The target was beta-hydroxyacyl-ACP dehydratase from Chromatiaceae.

Target sequence: MTQQASIKIPADHPAFTGHFPGRPILPGVVLLDEAARCIAGALSLGPEPLWEISRLKFLRPALPGDQLDLRWSTTAAGDIRFRIERAGEALAEGVLRDATP

Starting antibody Fv, with the heavy (HC) and light (LC) chains each numbered sequentially: VH: EVQLVESGGVLVKPGGSLKLSCAASGFTFSSSYMSWVRQTPEKRLEWVATILRKSGSTYYTDDVKGRFTVSRDNARNNLFLQMSHLRSEDTGIYYCSRVNFYGALDFWGRGTTLTVSS VL: DIQMTQSPTSLSVSVGETVTITCRISENIYNNLAWYQQKEGKSPQLLVYAYKNRLDGVPSRFSGSGSGTQYSLKINSLQSEDFGNYYCQHTYDTSATFGGGTKVEIK

This is the structural model for those sequences.
């Protein structure tokens, strides 16, 4: 079952408070944390589920003001395969594995 | 004052297991991204693992996947690294580090030394 | 994977000289680069993040510059306490890869 959600990267996100000449980007760790939290919320999981993230690929940076499309599906093994896109172009993808006891 | 104090590093034989701990103080630990970084005997720095703050999600360098587990106890301000199937290549100084919003390691602990040798 | 090449591997210099250390990256990291100093027997310490921003307390003789795939750390008028190892790190993605390091030692 494939599900979808949107992630908005606010232009005033705390990750942009430093000075970047030209074009600031969202650090990958912040993007990843936003995506994992979005999926947890959509699945109605507890407030702080534990994930191990694997098969990570960062293809393109997220930028201030971006409207991103997050898609995910659950594998037969119960893992979650996700992909983050901007206007059809992939920014990141990976696998979330449940690490809660 | 921010403090990070690692402990648990010892001499271990190949194939062994060990858990490292890091005690944090002087900042809001639960709001911080945290990492383990190791320094080889050749002085190379190698990132090992990161644990996120909002989701509690973890990710690892390829060399340690399936062997190492990073975890945190936010109530007690502790970060942990559970290691198994240790190899001689895992020998080094293990640092607990705080990750700022720019992905930089803005504070490092004193380190704890792991030696994996016959 | 993002490849990082730090140069030079070592420098032999005198107090008062100006030092430049360079980090080349295999792809654009959009200014997400950090510099660390490690003095003998100590843990690394952050000097510069987001390519040019000095951490509070870092002397102004340290400056970061660059863009795209090439970044530099400059130490103007090197002091005796500045000898040690220096590392760059990209902070663009979750790999958090470090450069190979530069040893700055007394001539």
């Amino acid at each position: 079952m494939t599900q979808q959600a949107s992630i908005k990267i606010p232009a005033d996100h705390p990750a942009f408070t430093g000075h970047f000449p030209g074009r600031p980007i969202l650090p990958g760790v912040v993007l990843l944390d936003e995506a994992a939290r979005c999926i947890a919320g959509a699945l109605s999981l507890g407030p702080e589920p534990l994930w191990e993230i694997s098969r990570l690929k960062f293809l393109r940076p997220a930028l201030p003001g971006d409207q991103l499309d997050l898609r995910w599906s659950t594998t037969a093994a119960g893992d979650i395969r996700f992909r983050i896109e901007r206007a059809g172009e992939a920014l990141a993808e990976g696998v979330l594995r449940d690490a809660t006891p | 004052e921010v403090q990070l104090v690692e402990s648990g590093g010892v001499l271990v034989k190949p194939g062994g297991s060990l858990k490292l701990s890091c005690a944090a103080s002087g900042f809001t630990f639960s709001s911080s991204y945290m990492s383990w970084v190791r320094q080889t005997p050749e002085k190379r720095l190698e990132w090992v693992a990161t644990i996120l703050r909002k989701s509690g999600s973890t990710y690892y360098t390829d060399d340690v996947k399936g062997r190492f587990t990073v975890s945190r106890d936010n109530a007690r301000n502790n970060l942990f690294l559970q290691m198994s199937h240790l190899r001689s290549e895992d020998t080094g100084i293990y640092y607990c580090s705080r990750v700022n919003f720019y992905g930089a390691l803005d504070f490092w602990g004193r380190g704890t030394t792991l030696t994996v040798s016959s | 994977d993002i490849q990082m090449t730090q140069s030079p591997t070592s420098l032999s210099v005198s107090v008062g000289e100006t030092v430049t250390i360079t980090c080349r990256i295999s792809e654009n990291i959009y200014n997400n680069l950090a510099w660390y100093q490690q003095k003998e027997g100590k843990s690394p310490q952050l000097l510069v993040y987001a390519y040019k921003n000095r951490l509070d307390g870092v002397p102004s003789r340290f400056s970061g510059s660059g863009s795209g795939t090439q970044y530099s750390l400059k130490i103007n008028s090197l002091q005796s306490e500045d000898f040690g190892n220096y590392y760059c790190q990209h902070t663009y993605d979750t790999s958090a890869t470090f450069g190979g390091g530069t040893k700055v030692e007394i001539k």

The structures, and whether each mutation strengthened, weakened or preserved binding, were computed rather than measured.

## Mutant 1: LC D93K

Predicted effect on affinity, LC D93K: strongly detrimental. In the parent, LC D93 in CDR-L3 rested against target F58. With a longer, oppositely charged lysine there, the antibody could not be placed reliably on the target, so no new contacts were available to explain the loss. The starting design remained the parent.

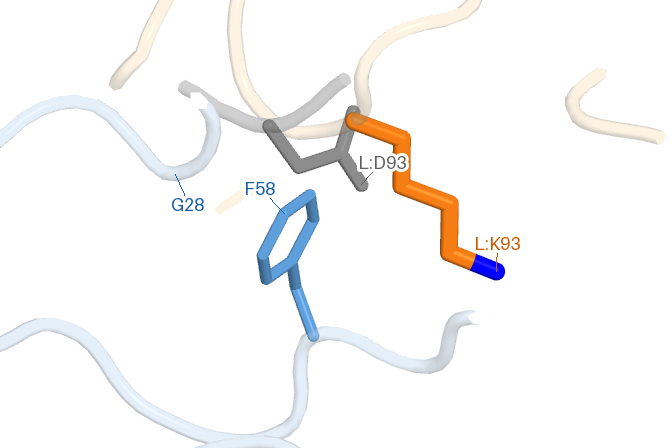
LC D93K near target G28 and F58, with the old side chain in gray, the new one in orange and target residues in blue. Each close-up shows one of several predicted models, with close polar atoms joined by dashes; the discussion ignores those that don't recur across predictions.

## Mutant 2: HC S55L and LC T94I

The HC S55L, LC T94I mutant was predicted to bind less avidly than the parent. HC S55 in CDR-H2 had only grazed the target around A36 and W51, while LC T94 in CDR-L3 had packed against target L56 and F58. The mutant had no dependable binding pose, and neither mutation could be blamed alone. The pair was dropped.

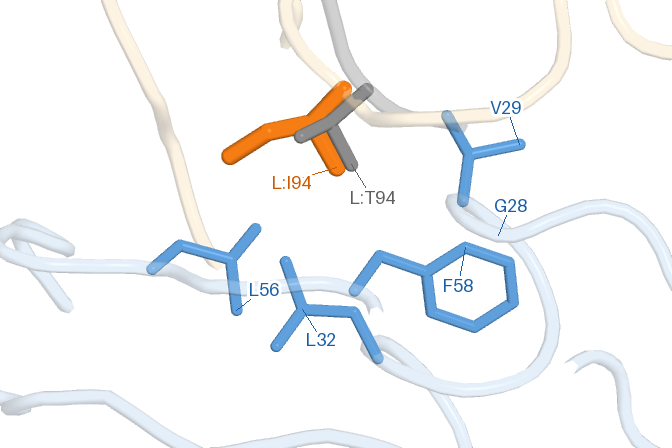
LC T94I with target G28, V29, L32, L56 and F58.

## Mutant 3: HC S55L and HC S57A

According to the structural model, HC S55L with HC S57A increased binding. Where serine had made little contact, HC L55 settled into a hydrophobic patch formed by target A36, I39, A40, L45, W51 and L96. HC A57, also in CDR-H2, kept the packing against target I53 but gave up that against W51.

The backbones of HC L55 and G56 now hydrogen-bonded to that of target W51, while HC K54 reached target A36 and HC S71 reached target L50. Burying the leucine plausibly anchored the loop against the target strand, although its contribution was not separated from the alanine's. Both mutations were carried forward.

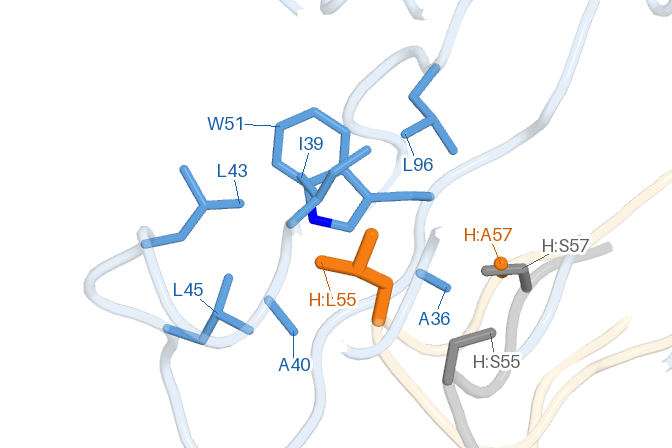
HC S55L and HC S57A with target A36, I39, A40, L45, W51 and L96.

## Mutant 4: HC K54R

HC K54R probably left the antibody binding less tightly, going by the prediction. The CDR-H2 lysine had lain against target A36 and R37, whereas arginine lay against target E48. Next door, HC L55 lost target I39 and L45 and its backbone hydrogen bond to W51. The charge was unchanged, so the bulkier side chain may have unsettled the loop. Lysine stayed.

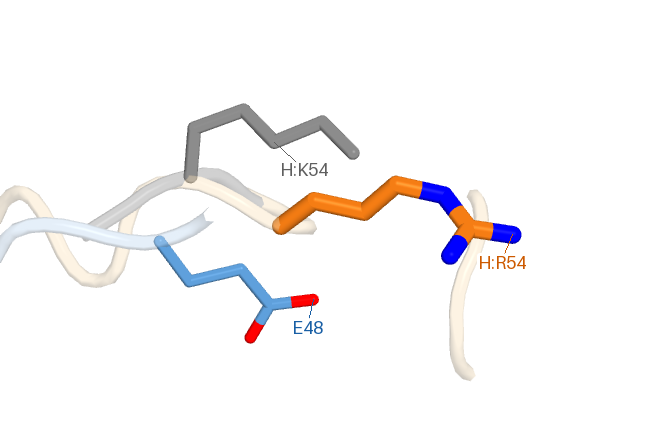
HC K54R beside target E48, with the parent overlaid on the mutant's pose.

## Mutant 5: HC Y102F

Introduced into the parent, HC Y102F was a large setback for predicted binding. The CDR-H3 tyrosine had packed against target A15, and phenylalanine added target H19 and F20. However, the antibody shifted, separating HC K54 from target A36 and HC L55 from target I39 and L45. Since only a hydroxyl was removed, a polar group here may have helped set the pose. The mutation was dropped.

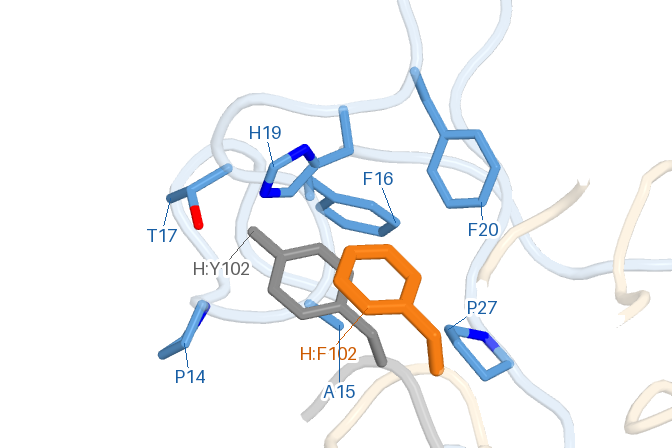
HC Y102F with target P14, A15, T17, H19 and F20.

## Mutant 6: HC T58A

Expected effect on affinity, HC T58A: beneficial. Alanine lost the threonine's side-chain hydrogen bond to the backbone of target W51 but kept the main-chain pairing with target W51 and I53. This CDR-H2 position therefore seemed to work mainly through its backbone.

Elsewhere, HC R53 gained packing against target D33, HC Y59 against target L56 and HC F101 against target H13, while HC Y33 lost its hydrogen bond to target D33. The smaller side chain may have let the interface seat better. HC T58A joined the parent.

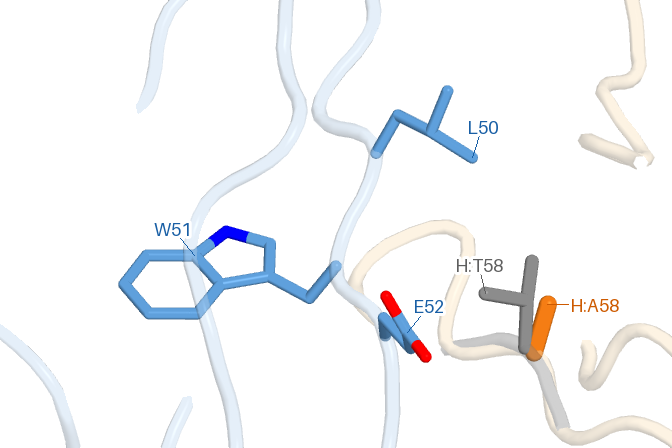
HC T58A alongside target L50, W51 and E52.

## Mutant 7: HC R53G and LC Y92Q

The HC R53G, LC Y92Q mutant was expected to bind far less avidly than the parent. HC R53 in CDR-H2 had held target D33 through a salt bridge, packing and a backbone hydrogen bond. LC Y92 in CDR-L3 had covered target I25 and P61. Removing the charge and the aromatic ring together left no trustworthy pose, and either loss could have been responsible. Neither mutation was kept.

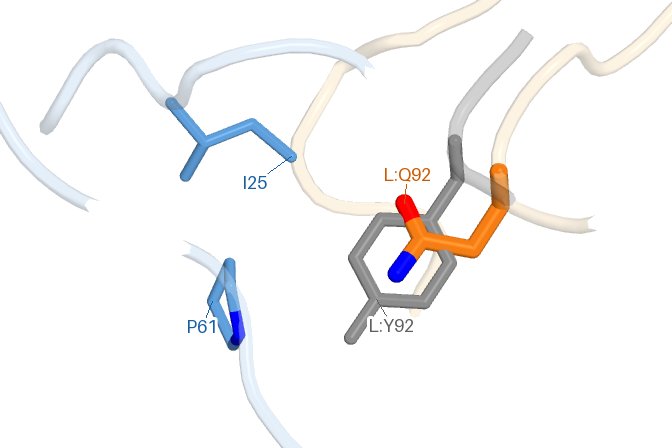
LC Y92Q near target I25 and P61, with the mutant overlaid on the parent's pose.

## Mutant 8: HC L55Y

In the structural model, HC L55Y decreased binding. Tyrosine retained target A40 and W51, including the backbone hydrogen bond, but exchanged target A36, L45 and L96 for P47 and P49. HC R53 and K54 lost their backbone hydrogen bonds to target D33, although HC Y33 regained its own bond to that residue. The long, polar-tipped ring apparently fitted the hydrophobic patch less well than leucine, which was retained.

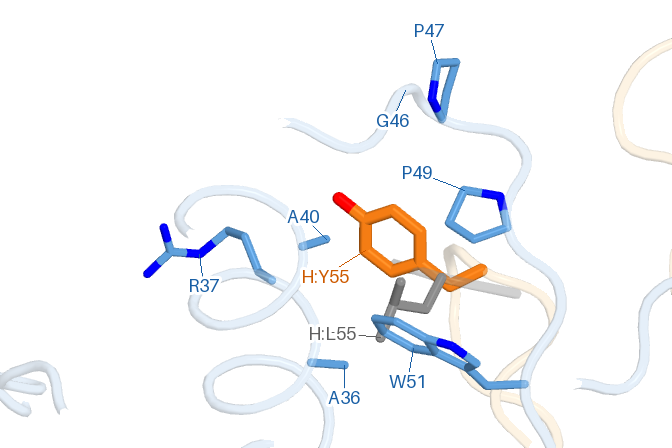
HC L55Y with target A36, A40, P47, P49 and W51.

## Mutant 9: HC L55F and HC F101W

Together, HC L55F and HC F101W were predicted to leave the antibody binding less tightly. HC F55 touched target A40 and W51 but missed the leucine's contacts with A36, L45 and L96 and its backbone bond to W51. In CDR-H3, HC W101 kept target H13, P14 and A15 and added V30.

HC R53 and K54 again lost their backbone bonds to target D33, and HC R53 came close to the similarly charged target R37. The resemblance to HC L55Y suggested a poor aromatic fit at HC position 55, but the tryptophan's own effect was unresolved. The parent was unchanged.

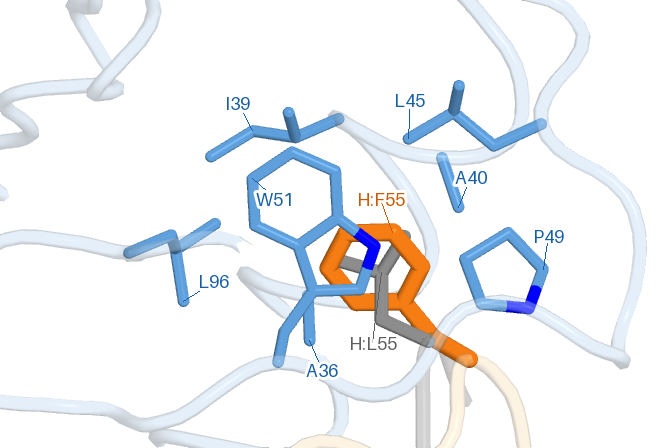
HC L55F with target A36, A40, L45, W51 and L96.

## Mutant 10: HC Y59N

In this background, HC Y59N was a setback for computed binding. The CDR-H2 tyrosine had spanned target L32, I53 and L56, whereas asparagine reached only I53. HC L52 and LC T94 picked up target V29, but other packing was lost, including that of HC L55 against target L96. A short polar side chain was presumably poor cover for this aliphatic surface. Tyrosine stayed.

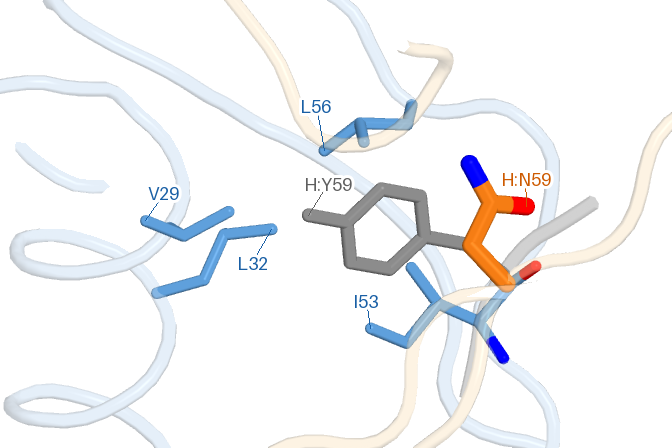
HC Y59N with target V29, L32, I53 and L56.

## Mutant 11: HC G56F and HC A57N

Computed effect on affinity, HC G56F with HC A57N: strongly detrimental. HC F56 packed against target E48 and L50 but lacked the glycine's backbone hydrogen bond to target W51. HC N57 touched target W51 as well as I53. HC R53 and K54 lost their backbone bonds to target D33, and HC R53 approached the positive target R37. This stretch of CDR-H2 may have needed small residues to hold its shape, though the two effects were not separated. Both mutations were dropped.

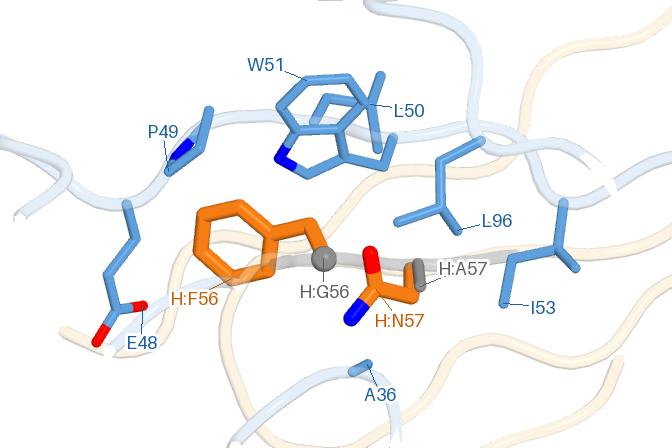
HC G56F and HC A57N with target E48, L50, W51 and I53.

## Mutant 12: HC Y102N

The HC Y102N mutant was predicted to bind more avidly than the parent. In this parent, the CDR-H3 tyrosine packed against target A15 and hydrogen-bonded to the backbone of target P14 and T17. Asparagine bonded to the backbone of target A15 and T17, with no contact changes elsewhere. Taken with HC Y102F, this suggested that the target loop's exposed backbone suited a polar partner and did not require a ring. HC Y102N was carried forward.

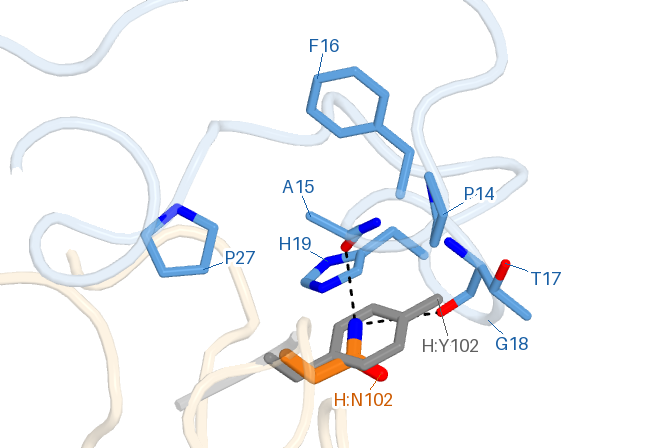
HC Y102N with target P14, A15, T17, G18 and H19.

## Mutant 13: LC D93I

According to the structural model, LC D93I greatly decreased binding. Isoleucine kept the aspartate's contact with target F58 and added V29. Target P61 passed from LC Y92 to LC Y30, while LC T94 lost target G28 and HC L55 lost target L96. These modest changes did not explain so large a loss. Because lysine had also fared badly, the aspartate may have mattered for its charge or for the shape of CDR-L3. It was retained.

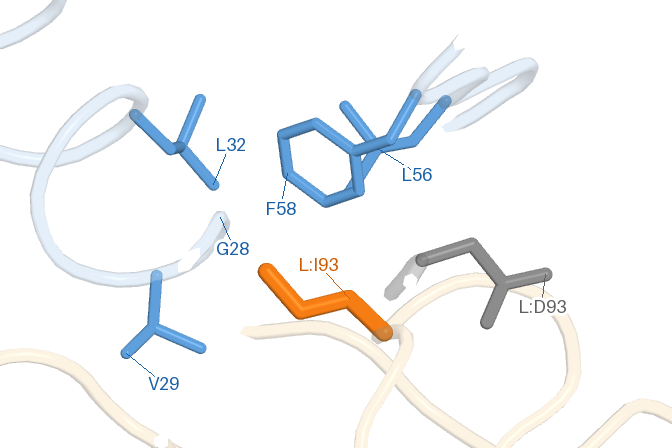
LC D93I near target G28, V29 and F58, with the parent overlaid on the mutant's pose.

## Mutant 14: LC N31Q

LC N31Q was expected to leave the antibody binding about as tightly as before. The CDR-L1 asparagine had only brushed target H19 and G22, and the longer glutamine added an equally faint contact with target P21. The position seemed too peripheral for this exchange of amides to matter, and the parent was kept.

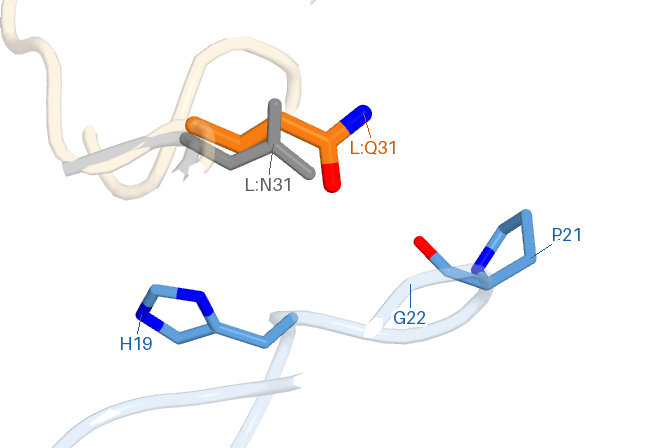
LC N31Q near target H19, P21 and G22.

## Mutant 15: LC N32L and LC T94I

Introduced together, LC N32L and LC T94I were an improvement for predicted binding. In CDR-L1, leucine gave up the asparagine's hydrogen bond to target H19 but extended its packing from target I25 to F20 and P27. In CDR-L3, isoleucine kept target L32 and traded target G28 and L56 for V29. LC Y30 gained target P61, and LC Y51 and K52 gained target P21. Some HC contacts lapsed, including the bond from HC N102 to target T17.

Both mutations put nonpolar side chains against nonpolar surface, a plausible source of the gain. LC T94I had also appeared in the unfavorable mutant 2 and was never tested alone, so the credit belonged to the pair. Both were carried forward.

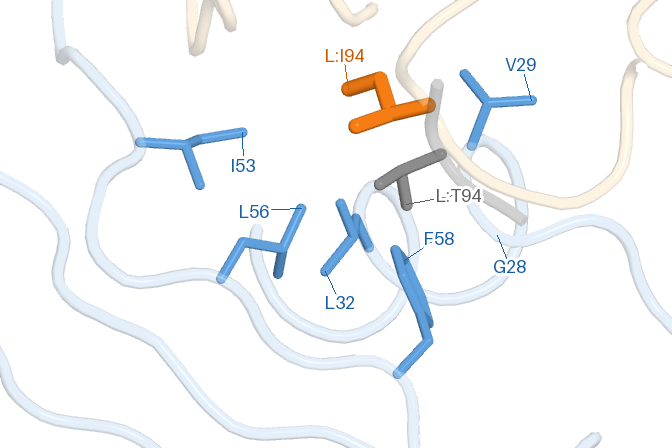
LC T94I with target G28, V29, L32, I53, L56 and F58.

## Mutant 16: LC N31S and LC L32M

Effect on affinity, LC N31S with LC L32M: essentially none expected. LC N31 had only skimmed target P21, and serine made no consistent contact. LC M32 kept target I25 and P27 but lost F20. Methionine apparently preserved enough hydrophobic cover in CDR-L1, at least alongside the serine. Neither mutation was adopted.

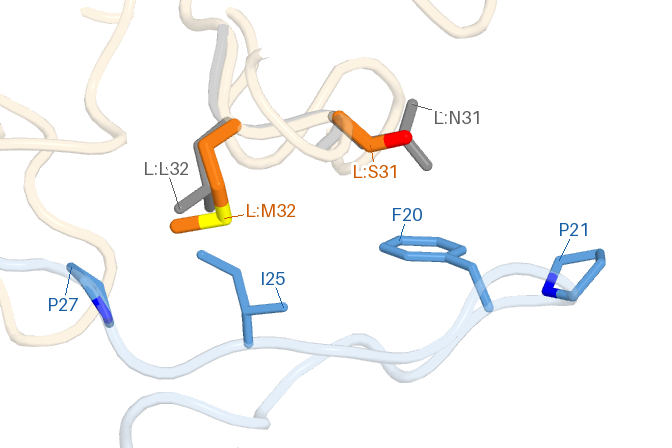
LC N31S and LC L32M with target F20, P21, I25 and P27.

## Mutant 17: HC Y33I

In the structural model, HC Y33I left binding about the same. The CDR-H1 tyrosine had packed against target V29, V30 and D33, and isoleucine retained V29 and D33. HC L55 gained target I39, while HC K54 lost its backbone bond to target D33. The changes may have offset one another, and the ring seemed dispensable. The parent was kept.

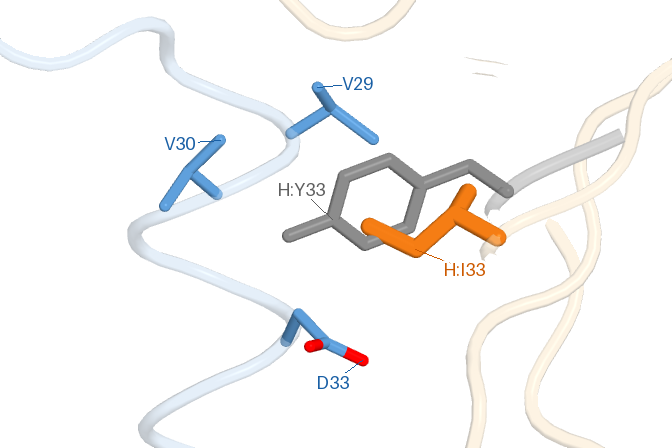
HC Y33I with target V29, V30 and D33.

## The resulting design

The best design was mutant 15, which carried HC S55L, S57A, T58A and Y102N together with LC N32L and T94I. It was predicted to bind far better than the starting antibody, and its interface was modelled with confidence.

Final sequence: VH: EVQLVESGGVLVKPGGSLKLSCAASGFTFSSSYMSWVRQTPEKRLEWVATILRKLGAAYYTDDVKGRFTVSRDNARNNLFLQMSHLRSEDTGIYYCSRVNFNGALDFWGRGTTLTVSS VL: DIQMTQSPTSLSVSVGETVTITCRISENIYNLLAWYQQKEGKSPQLLVYAYKNRLDGVPSRFSGSGSGTQYSLKINSLQSEDFGNYYCQHTYDISATFGGGTKVEIK

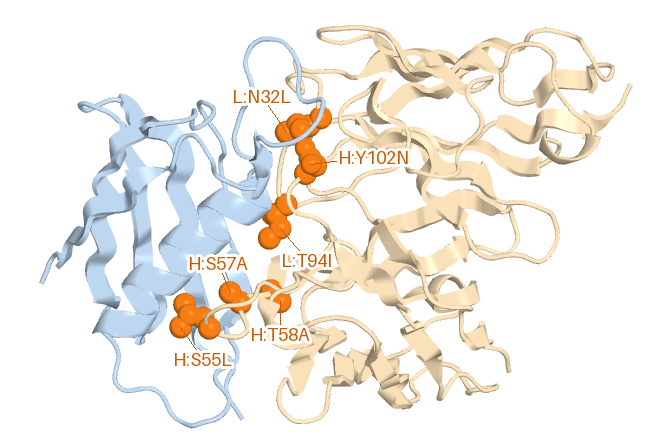
The whole final complex, with the target in pale blue, the antibody in pale orange and the side chains that differ from the start as orange spheres.

## What the predictions favored

The predictions favored a CDR-H2 paired by its backbone with target W51 and I53. That arrangement went with leucine at HC 55, in the hydrophobic patch around target A36, A40, L45 and W51, and with small residues at HC 56 to 58. On either side, HC R53 and K54 held target D33, and the large ring of HC Y59 covered target I53 and L56. In CDR-H3, HC F101 packed against target H13 to A15, and a small polar residue did best at HC 102.

On the LC, the predictions favored aliphatic residues at positions 32 and 94 as a pair, the first facing target F20, I25 and P27 and the second facing target V29 and L32. Aspartate was strongly preferred at LC 93, for reasons the contacts did not reveal. LC 31 and HC 33 tolerated the substitutions tried.

The changes to avoid, by these predictions, were lysine or isoleucine at LC 93, arginine at HC 54, aromatic rings at HC 55, asparagine at HC 59 and phenylalanine at HC 102. Enlarging HC 56 and 57 together was also disfavored, as was replacing HC R53 and LC Y92 together. New local contacts did not improve predicted binding when they came with a looser hold of CDR-H2 on target D33, A36 or W51.